Nanobody design against a Rothia nasimurium RelE family toxin

The target is a type II toxin-antitoxin system RelE family toxin from Rothia nasimurium.

Target sequence: MAYKVTLSRQAEKFLDRLLVGDRNSALDIHRALKELAENPRPIGSQKLEGSKNSYRIKVKVYRVLYRIDGDRIVVEVFKIGHRREVYRGL

Starting nanobody, numbered sequentially along the chain: EVQLQASGGGFVQPGGSLRLSCAASGSTSSLYAVGWFRQAPGKEREFVSAIIGFRPIFSYYADSVKGRFTISRDNSKNTVYLQMNSLRAEDTATYYCAPLEDLDPESEYDYWGQGTQVTVSS

Structure prediction before any mutation:
Amino acid sequence: MAYKVTLSRQAEKFLDRLLVGDRNSALDIHRALKELAENPRPIGSQKLEGSKNSYRIKVKVYRVLYRIDGDRIVVEVFKIGHRREVYRGL
Amino acid sequence: EVQLQASGGGFVQPGGSLRLSCAASGSTSSLYAVGWFRQAPGKEREFVSAIIGFRPIFSYYADSVKGRFTISRDNSKNTVYLQMNSLRAEDTATYYCAPLEDLDPESEYDYWGQGTQVTVSS
Repeated sequence: MAYKVTLSRQAEKFLDRLLVGDRNSALDIHRALKELAENPRPIGSQKLEGSKNSYRIKVKVYRVLYRIDGDRIVVEVFKIGHRREVYRGL
Repeated sequence: EVQLQASGGGFVQPGGSLRLSCAASGSTSSLYAVGWFRQAPGKEREFVSAIIGFRPIFSYYADSVKGRFTISRDNSKNTVYLQMNSLRAEDTATYYCAPLEDLDPESEYDYWGQGTQVTVSS
């Protein structure tokens, strides 16, 4: 069962800039998003502490933070960023 | 190795529209991630738009073209399109399409091929 993957404005803008600044990493992140559509809990995904339904996956130095909405069969990617910065304001 | 060919350029008045095509003659995997770039004389080549993925599909745009340009793909024709609306003089450039997946980032000359000229002039 394939999940729909949506991006927040922050995530979309991050990938937009990354395509220019680090194209191969942007492509690796897109491959990971394709995997999330097929399996929203892949090996290496970790639930965010203190959250009901938020998770993160690692892609090189980057992190993809997302929520799973099983009722709507949607993965909401709400933040993408460098591992040192992505958790700020959470 | 140039596997993508851009076409559809021409002369158009400001405010007009043009549709560029980017056709692949090889593997459909070369269409997974396709980017449009442009270069005006005396300026650096700049990113315009990209389409990535088949399911899901993601599209990206440079700030200068957001709301005016739309990228799309027709997998049955092995072709990516760039619909350019509300054209401006500063959109005048040679437009190139290329696969974003690199075989060798240090030797990217093979990606660019021939461009297609877009000229926006009154």

Every structure and every statement about binding here comes from prediction, not measurement.

The first variant, Y32W and A33N in CDR1 with S59R in CDR2, is predicted to bind much worse than the starting design, which remains the incumbent. The original residues only graze the target: Y32 at H30 and R31, A33 at L27, and S59 at E12. All three replacements are larger and the model finds no reliable complex, so crowding is plausible.

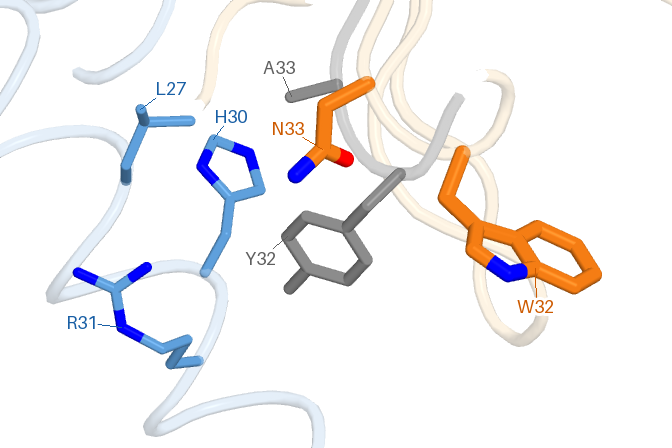
A33N and Y32W near target L27, H30 and R31, with old side chains gray, new ones orange and target residues blue. In every panel, a dashed line is a polar contact in that particular model; the text goes by what most predictions agree on, which may be fewer bonds.

A50T in CDR2 with L100F in CDR3 is expected to reduce affinity sharply. Binder A50 sits lightly against target L19, while binder L100 lies against target R23 and L27 and hydrogen-bonds to R23 through its backbone. The variant has no dependable placement, perhaps because a branched threonine or a rigid ring does not fit.

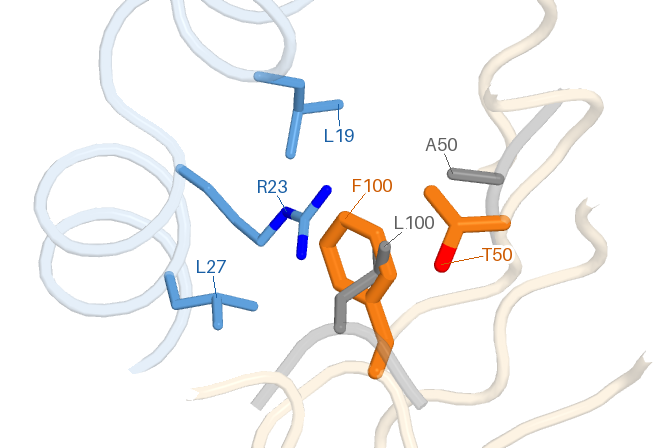
L100F and A50T with target L19, R23 and L27.

Combining I52R in CDR2 with L100Y and D102N in CDR3 gives a variant predicted to bind far worse. Binder I52 rests on target L19, L27 and H30, a largely nonpolar patch that probably suits a charged arginine poorly. The loss of L100 could matter as much, whereas D102 has no stable contact to lose. No credible complex emerges to distinguish these causes.

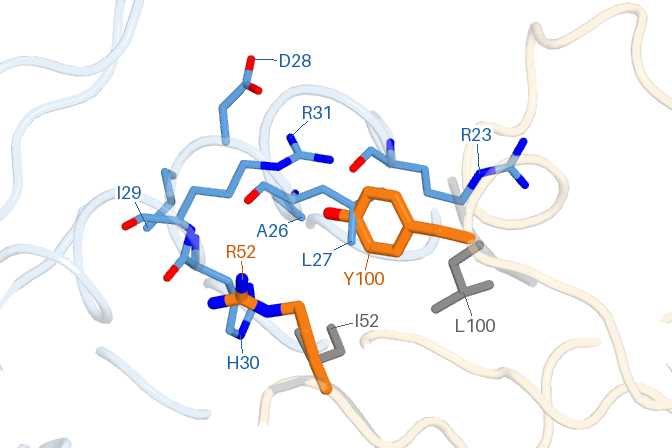
L100Y and I52R overlaid on the incumbent's pose, with target R23, L27, H30, R31 and their neighbors.

S59D with E101S is expected to reduce affinity greatly. In CDR3, binder E101 forms a salt bridge with target R31 and leans on L27; serine is uncharged and too short to replace it. Aspartate at binder position 59 would also put a negative charge near target E12. Either could explain why the model cannot place this variant with confidence.

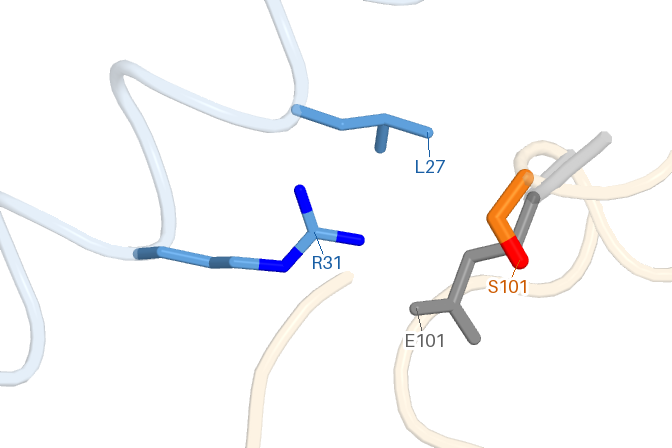
E101S with target L27 and R31.

With P105D and S107N in CDR3, predicted binding is essentially unchanged, and the incumbent stays. Neither original residue holds a contact with the target. The new D105 only brushes target R23, forming no salt bridge, and N107 remains unengaged.

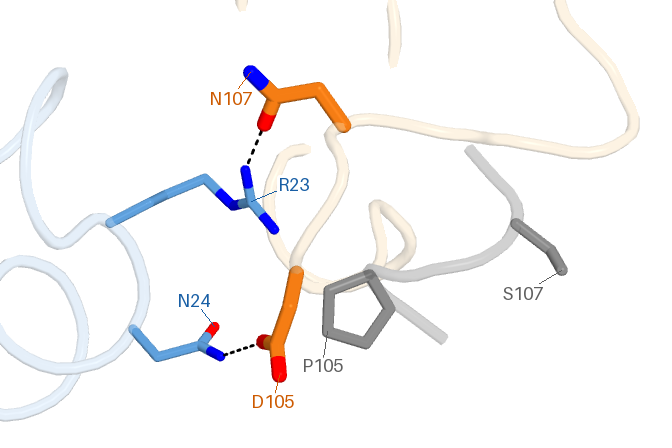
P105D and S107N with target R23 and N24.

The L100T and E101L variant is predicted to bind much worse. Threonine offers less nonpolar surface to target R23 and L27, and leucine cannot pair with the charge of target R31. The binding arrangement becomes uncertain, which suggests that this stretch of CDR3 helps anchor the nanobody.

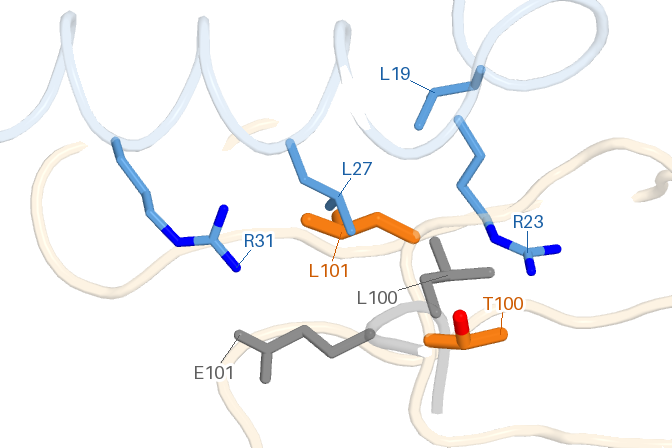
E101L and L100T overlaid on the incumbent's pose, with target L19, R23, L27 and R31.

Y32F, P56L in CDR2 and D104S in CDR3 together are expected to enhance affinity, and this variant becomes the incumbent. Without the hydroxyl, binder F32 settles against target H30 and R31, which tyrosine only skimmed. Binder L56 keeps the contact with target V5 and trades K34 for L33, while S104 just reaches target R23.

Nearby, framework F47 moves from target V20 to L19, binder I52 leaves target L19, and binder F58 leaves target V5. The closer seating of the F32 ring is a plausible source of the gain, but its share is not isolated.

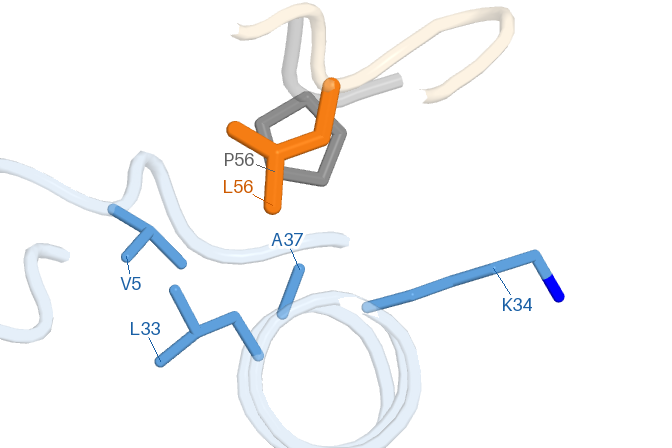
P56L with target V5, L33, K34 and A37.

Adding A50L and E101V to the new incumbent is expected to reduce affinity severely. Valine removes the salt bridge to target R31, and leucine adds bulk where alanine already reaches target L19. As with the earlier replacements of binder E101, no trustworthy complex results, although each came with another substitution.

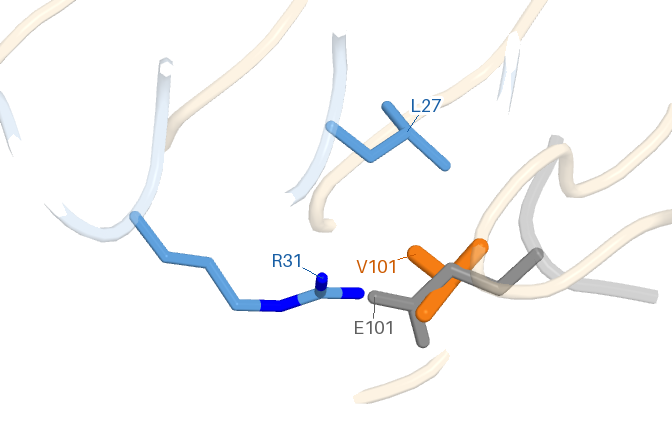
E101V overlaid on the incumbent's pose, with target L27 and R31.

The CDR3 pair E106D and S107N is predicted to bind better, and both substitutions are carried forward. Binder N107 now hydrogen-bonds to target R23, which serine did not, while position 106 stays off the target with either acid. Asparagine made no such bond alongside P105D, so its usefulness seems to depend on the surrounding loop, now containing S104, P105 and D106.

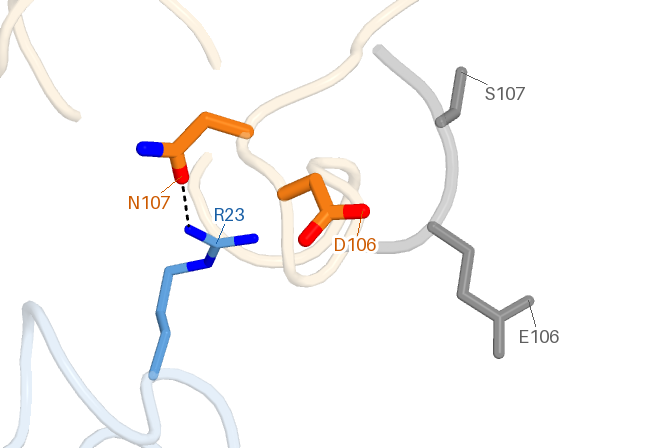
S107N and E106D with target R23, the previous binder overlaid on the new pose.

A variant carrying A50L and the CDR3 substitution L103M is predicted to bind far worse. In the incumbent, binder L103 lies along target R23 and hydrogen-bonds to it through the backbone. Neither new residue keeps a contact, and the nanobody shifts: framework Y60 comes away from target L15, and framework K66 loses its salt bridge with target D16. Every enlargement of A50 has accompanied a large loss, suggesting little room there.

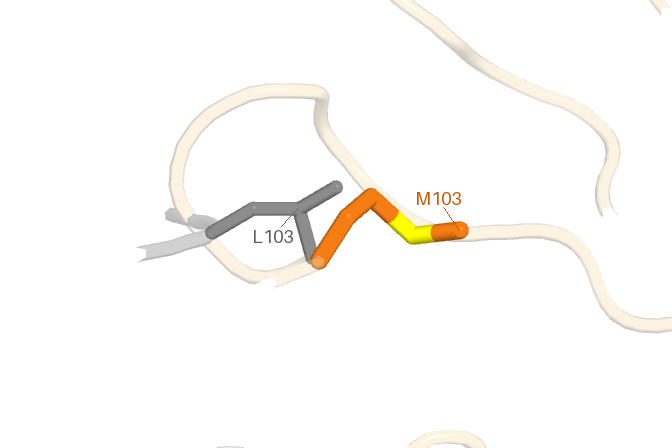
L103M, with the previous binder overlaid on the new pose and no target residue close enough to draw.

A33M alone is expected to reduce affinity greatly. Binder A33 makes only glancing contact with target L27, yet methionine leaves the model without a convincing complex. Asparagine here was also part of a large predicted loss, so the position probably needs a small side chain. A light contact need not mean there is space to fill.

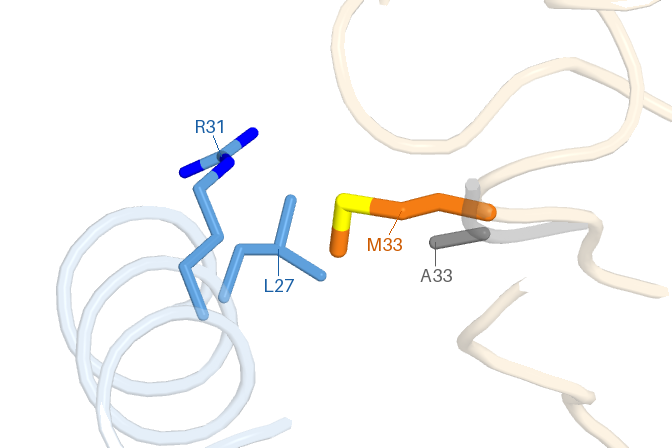
A33M overlaid on the incumbent's pose, with target L27 and R31.

L100R with L103S is predicted to bind much worse. Both binder leucines cover target R23, whose long hydrocarbon stem offers a nonpolar surface. Serine would cover less of it, and arginine would bring a like charge alongside. The variant cannot be positioned reliably, so these reasons remain inferences.

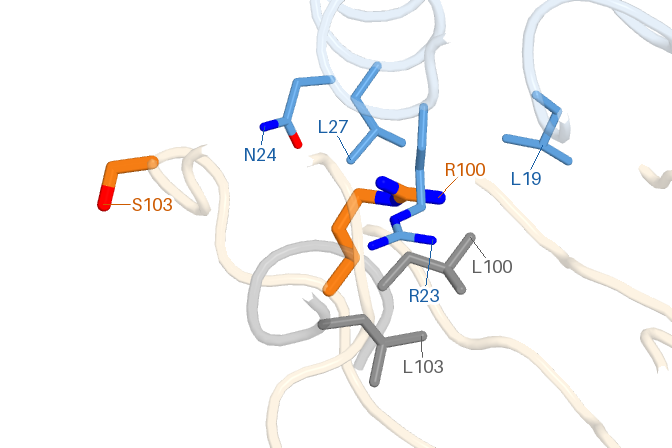
L100R and L103S overlaid on the incumbent's pose, with target L19, R23, N24 and L27.

The single substitution P105Q is expected to enhance affinity and joins the incumbent. Proline only grazes target R23, whereas glutamine reaches lightly across target D22, R23 and N24. Binder L103 meanwhile loses its backbone hydrogen bond to R23. These contacts do not clearly explain the gain; a longer polar side chain or a freer backbone may help the loop settle.

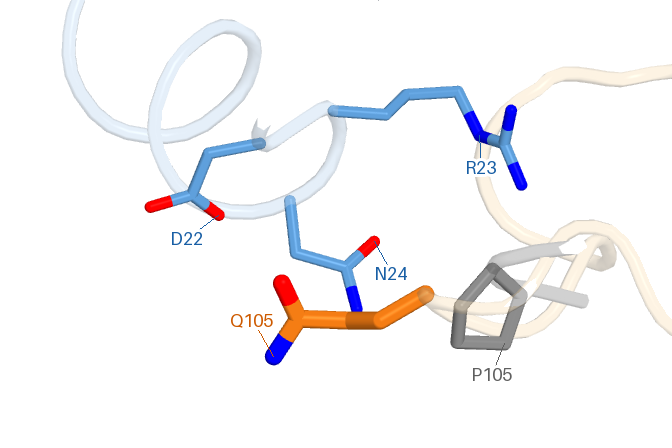
P105Q with target D22, R23 and N24.

F58H in CDR2 with L103M yields a variant predicted to bind far worse. Binder F58 is seated among target L7, H30 and L33, a site that likely prefers phenylalanine to the smaller, more polar histidine. The nanobody adopts a different pose, with its H58 against target L19 and its M103 away from target R23. L103M also featured in an earlier large loss, so histidine may not be solely responsible.

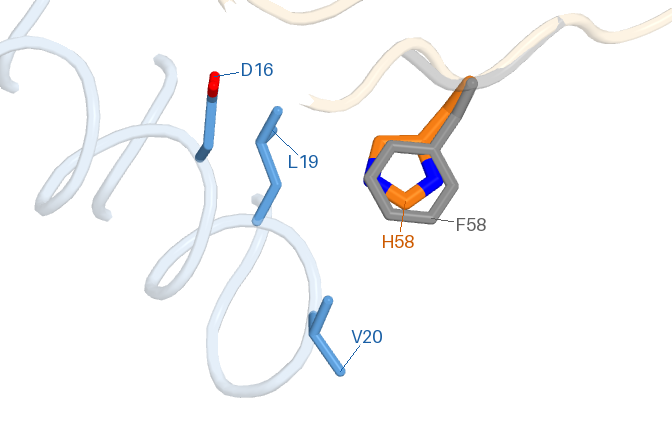
F58H with target D16, L19 and V20, the previous binder overlaid on the new pose.

Together, F32L and L56Q are expected to reduce affinity sharply. Binder L32 loses the ring's contacts with target H30 and R31. Binder Q56 hydrogen-bonds to the backbone of target Y3 and V5 and lies against K4 and V5, but gives up L33, as does binder F58. Binder F47, I52 and F58 regain target V20, L19 and V5, respectively. The new bonds and contacts apparently cannot make up for the packing lost along the target helix.

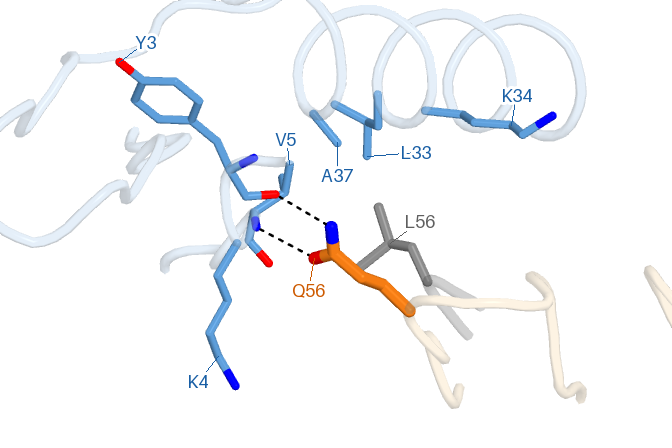
L56Q with target Y3, K4, V5, L33, K34 and A37.

The I52T and S104I variant is predicted to bind much worse. In the incumbent, binder I52 rests on target H30, and S104 has a backbone hydrogen bond to target R23. The variant sits differently, with T52 on target L19 and I104 on target L27. Shrinking a nonpolar anchor or adding bulk to the polar part of CDR3 could each drive that move.

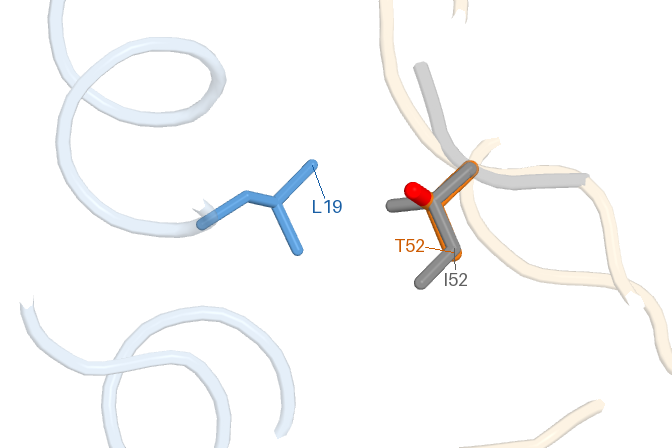
I52T with target L19, the previous binder overlaid on the new pose.

L56P with I57Q in CDR2 is predicted to bind better and becomes the incumbent. The restored proline touches target V5 and L33 just as leucine did, and binder position 57 stays off the target. The contact gains are next door, where binder I52 recovers target L19 and binder F58 recovers target V5. Proline may shape the loop favorably, and glutamine may suit a position away from the interface, but their effects are not separated.

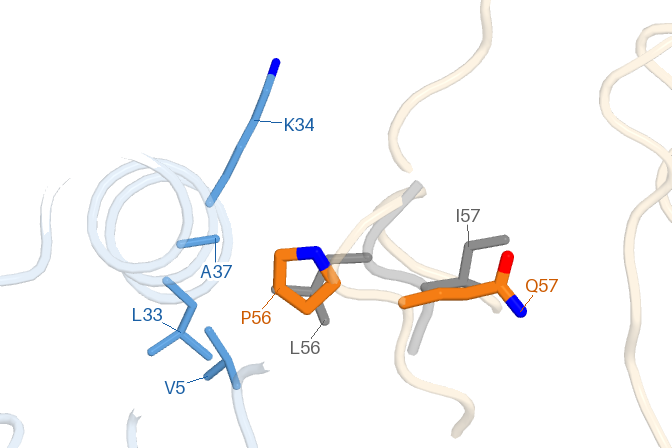
L56P and I57Q with target V5, L33, K34 and A37.

This is the best design overall, predicted to bind far better than the start and with a confidently modelled interface. It carries Y32F, I57Q, D104S, P105Q, E106D and S107N.

Final sequence: EVQLQASGGGFVQPGGSLRLSCAASGSTSSLFAVGWFRQAPGKEREFVSAIIGFRPQFSYYADSVKGRFTISRDNSKNTVYLQMNSLRAEDTATYYCAPLEDLSQDNEYDYWGQGTQVTVSS

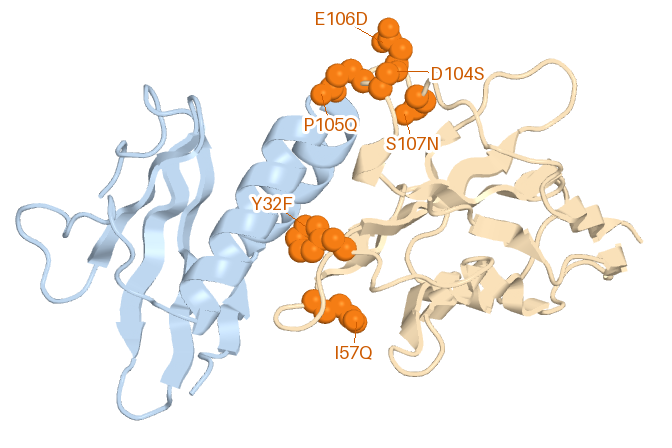
The final complex, with the target pale blue, the binder pale orange and side chains that differ from the start as orange spheres.

The predictions favor a nonpolar and aromatic core against the target's helices and adjoining strand. Binder F58 meets target V5, L7, H30 and L33, with P56 beside it on V5 and L33. Binder I52 spans target L19, L27 and H30, F47 adds to the cover on target L19, and F32 lies on target H30 and R31. Binder Y60 contacts target L15, D16, L19 and H30, hydrogen-bonding to H30. Salt bridges flank this core, from binder K66 to target D16 and from binder E101 to target R31. F47, Y60 and K66 were never varied, so their importance rests on contacts alone.

Around target R23, the predictions favor leucines at binder positions 100 and 103 for packing, followed by neutral polar residues for hydrogen bonds. In the final model, the backbone of S104 and N107 both bond to R23, and Q105 bonds to its backbone.

They disfavor enlarging binder A33 or A50, removing the charge at 101 or the ring at 32, replacing either CDR3 leucine, and putting polar residues at 52, 56 or 58. Of these warnings, only the one for A33 rests on a substitution tested alone.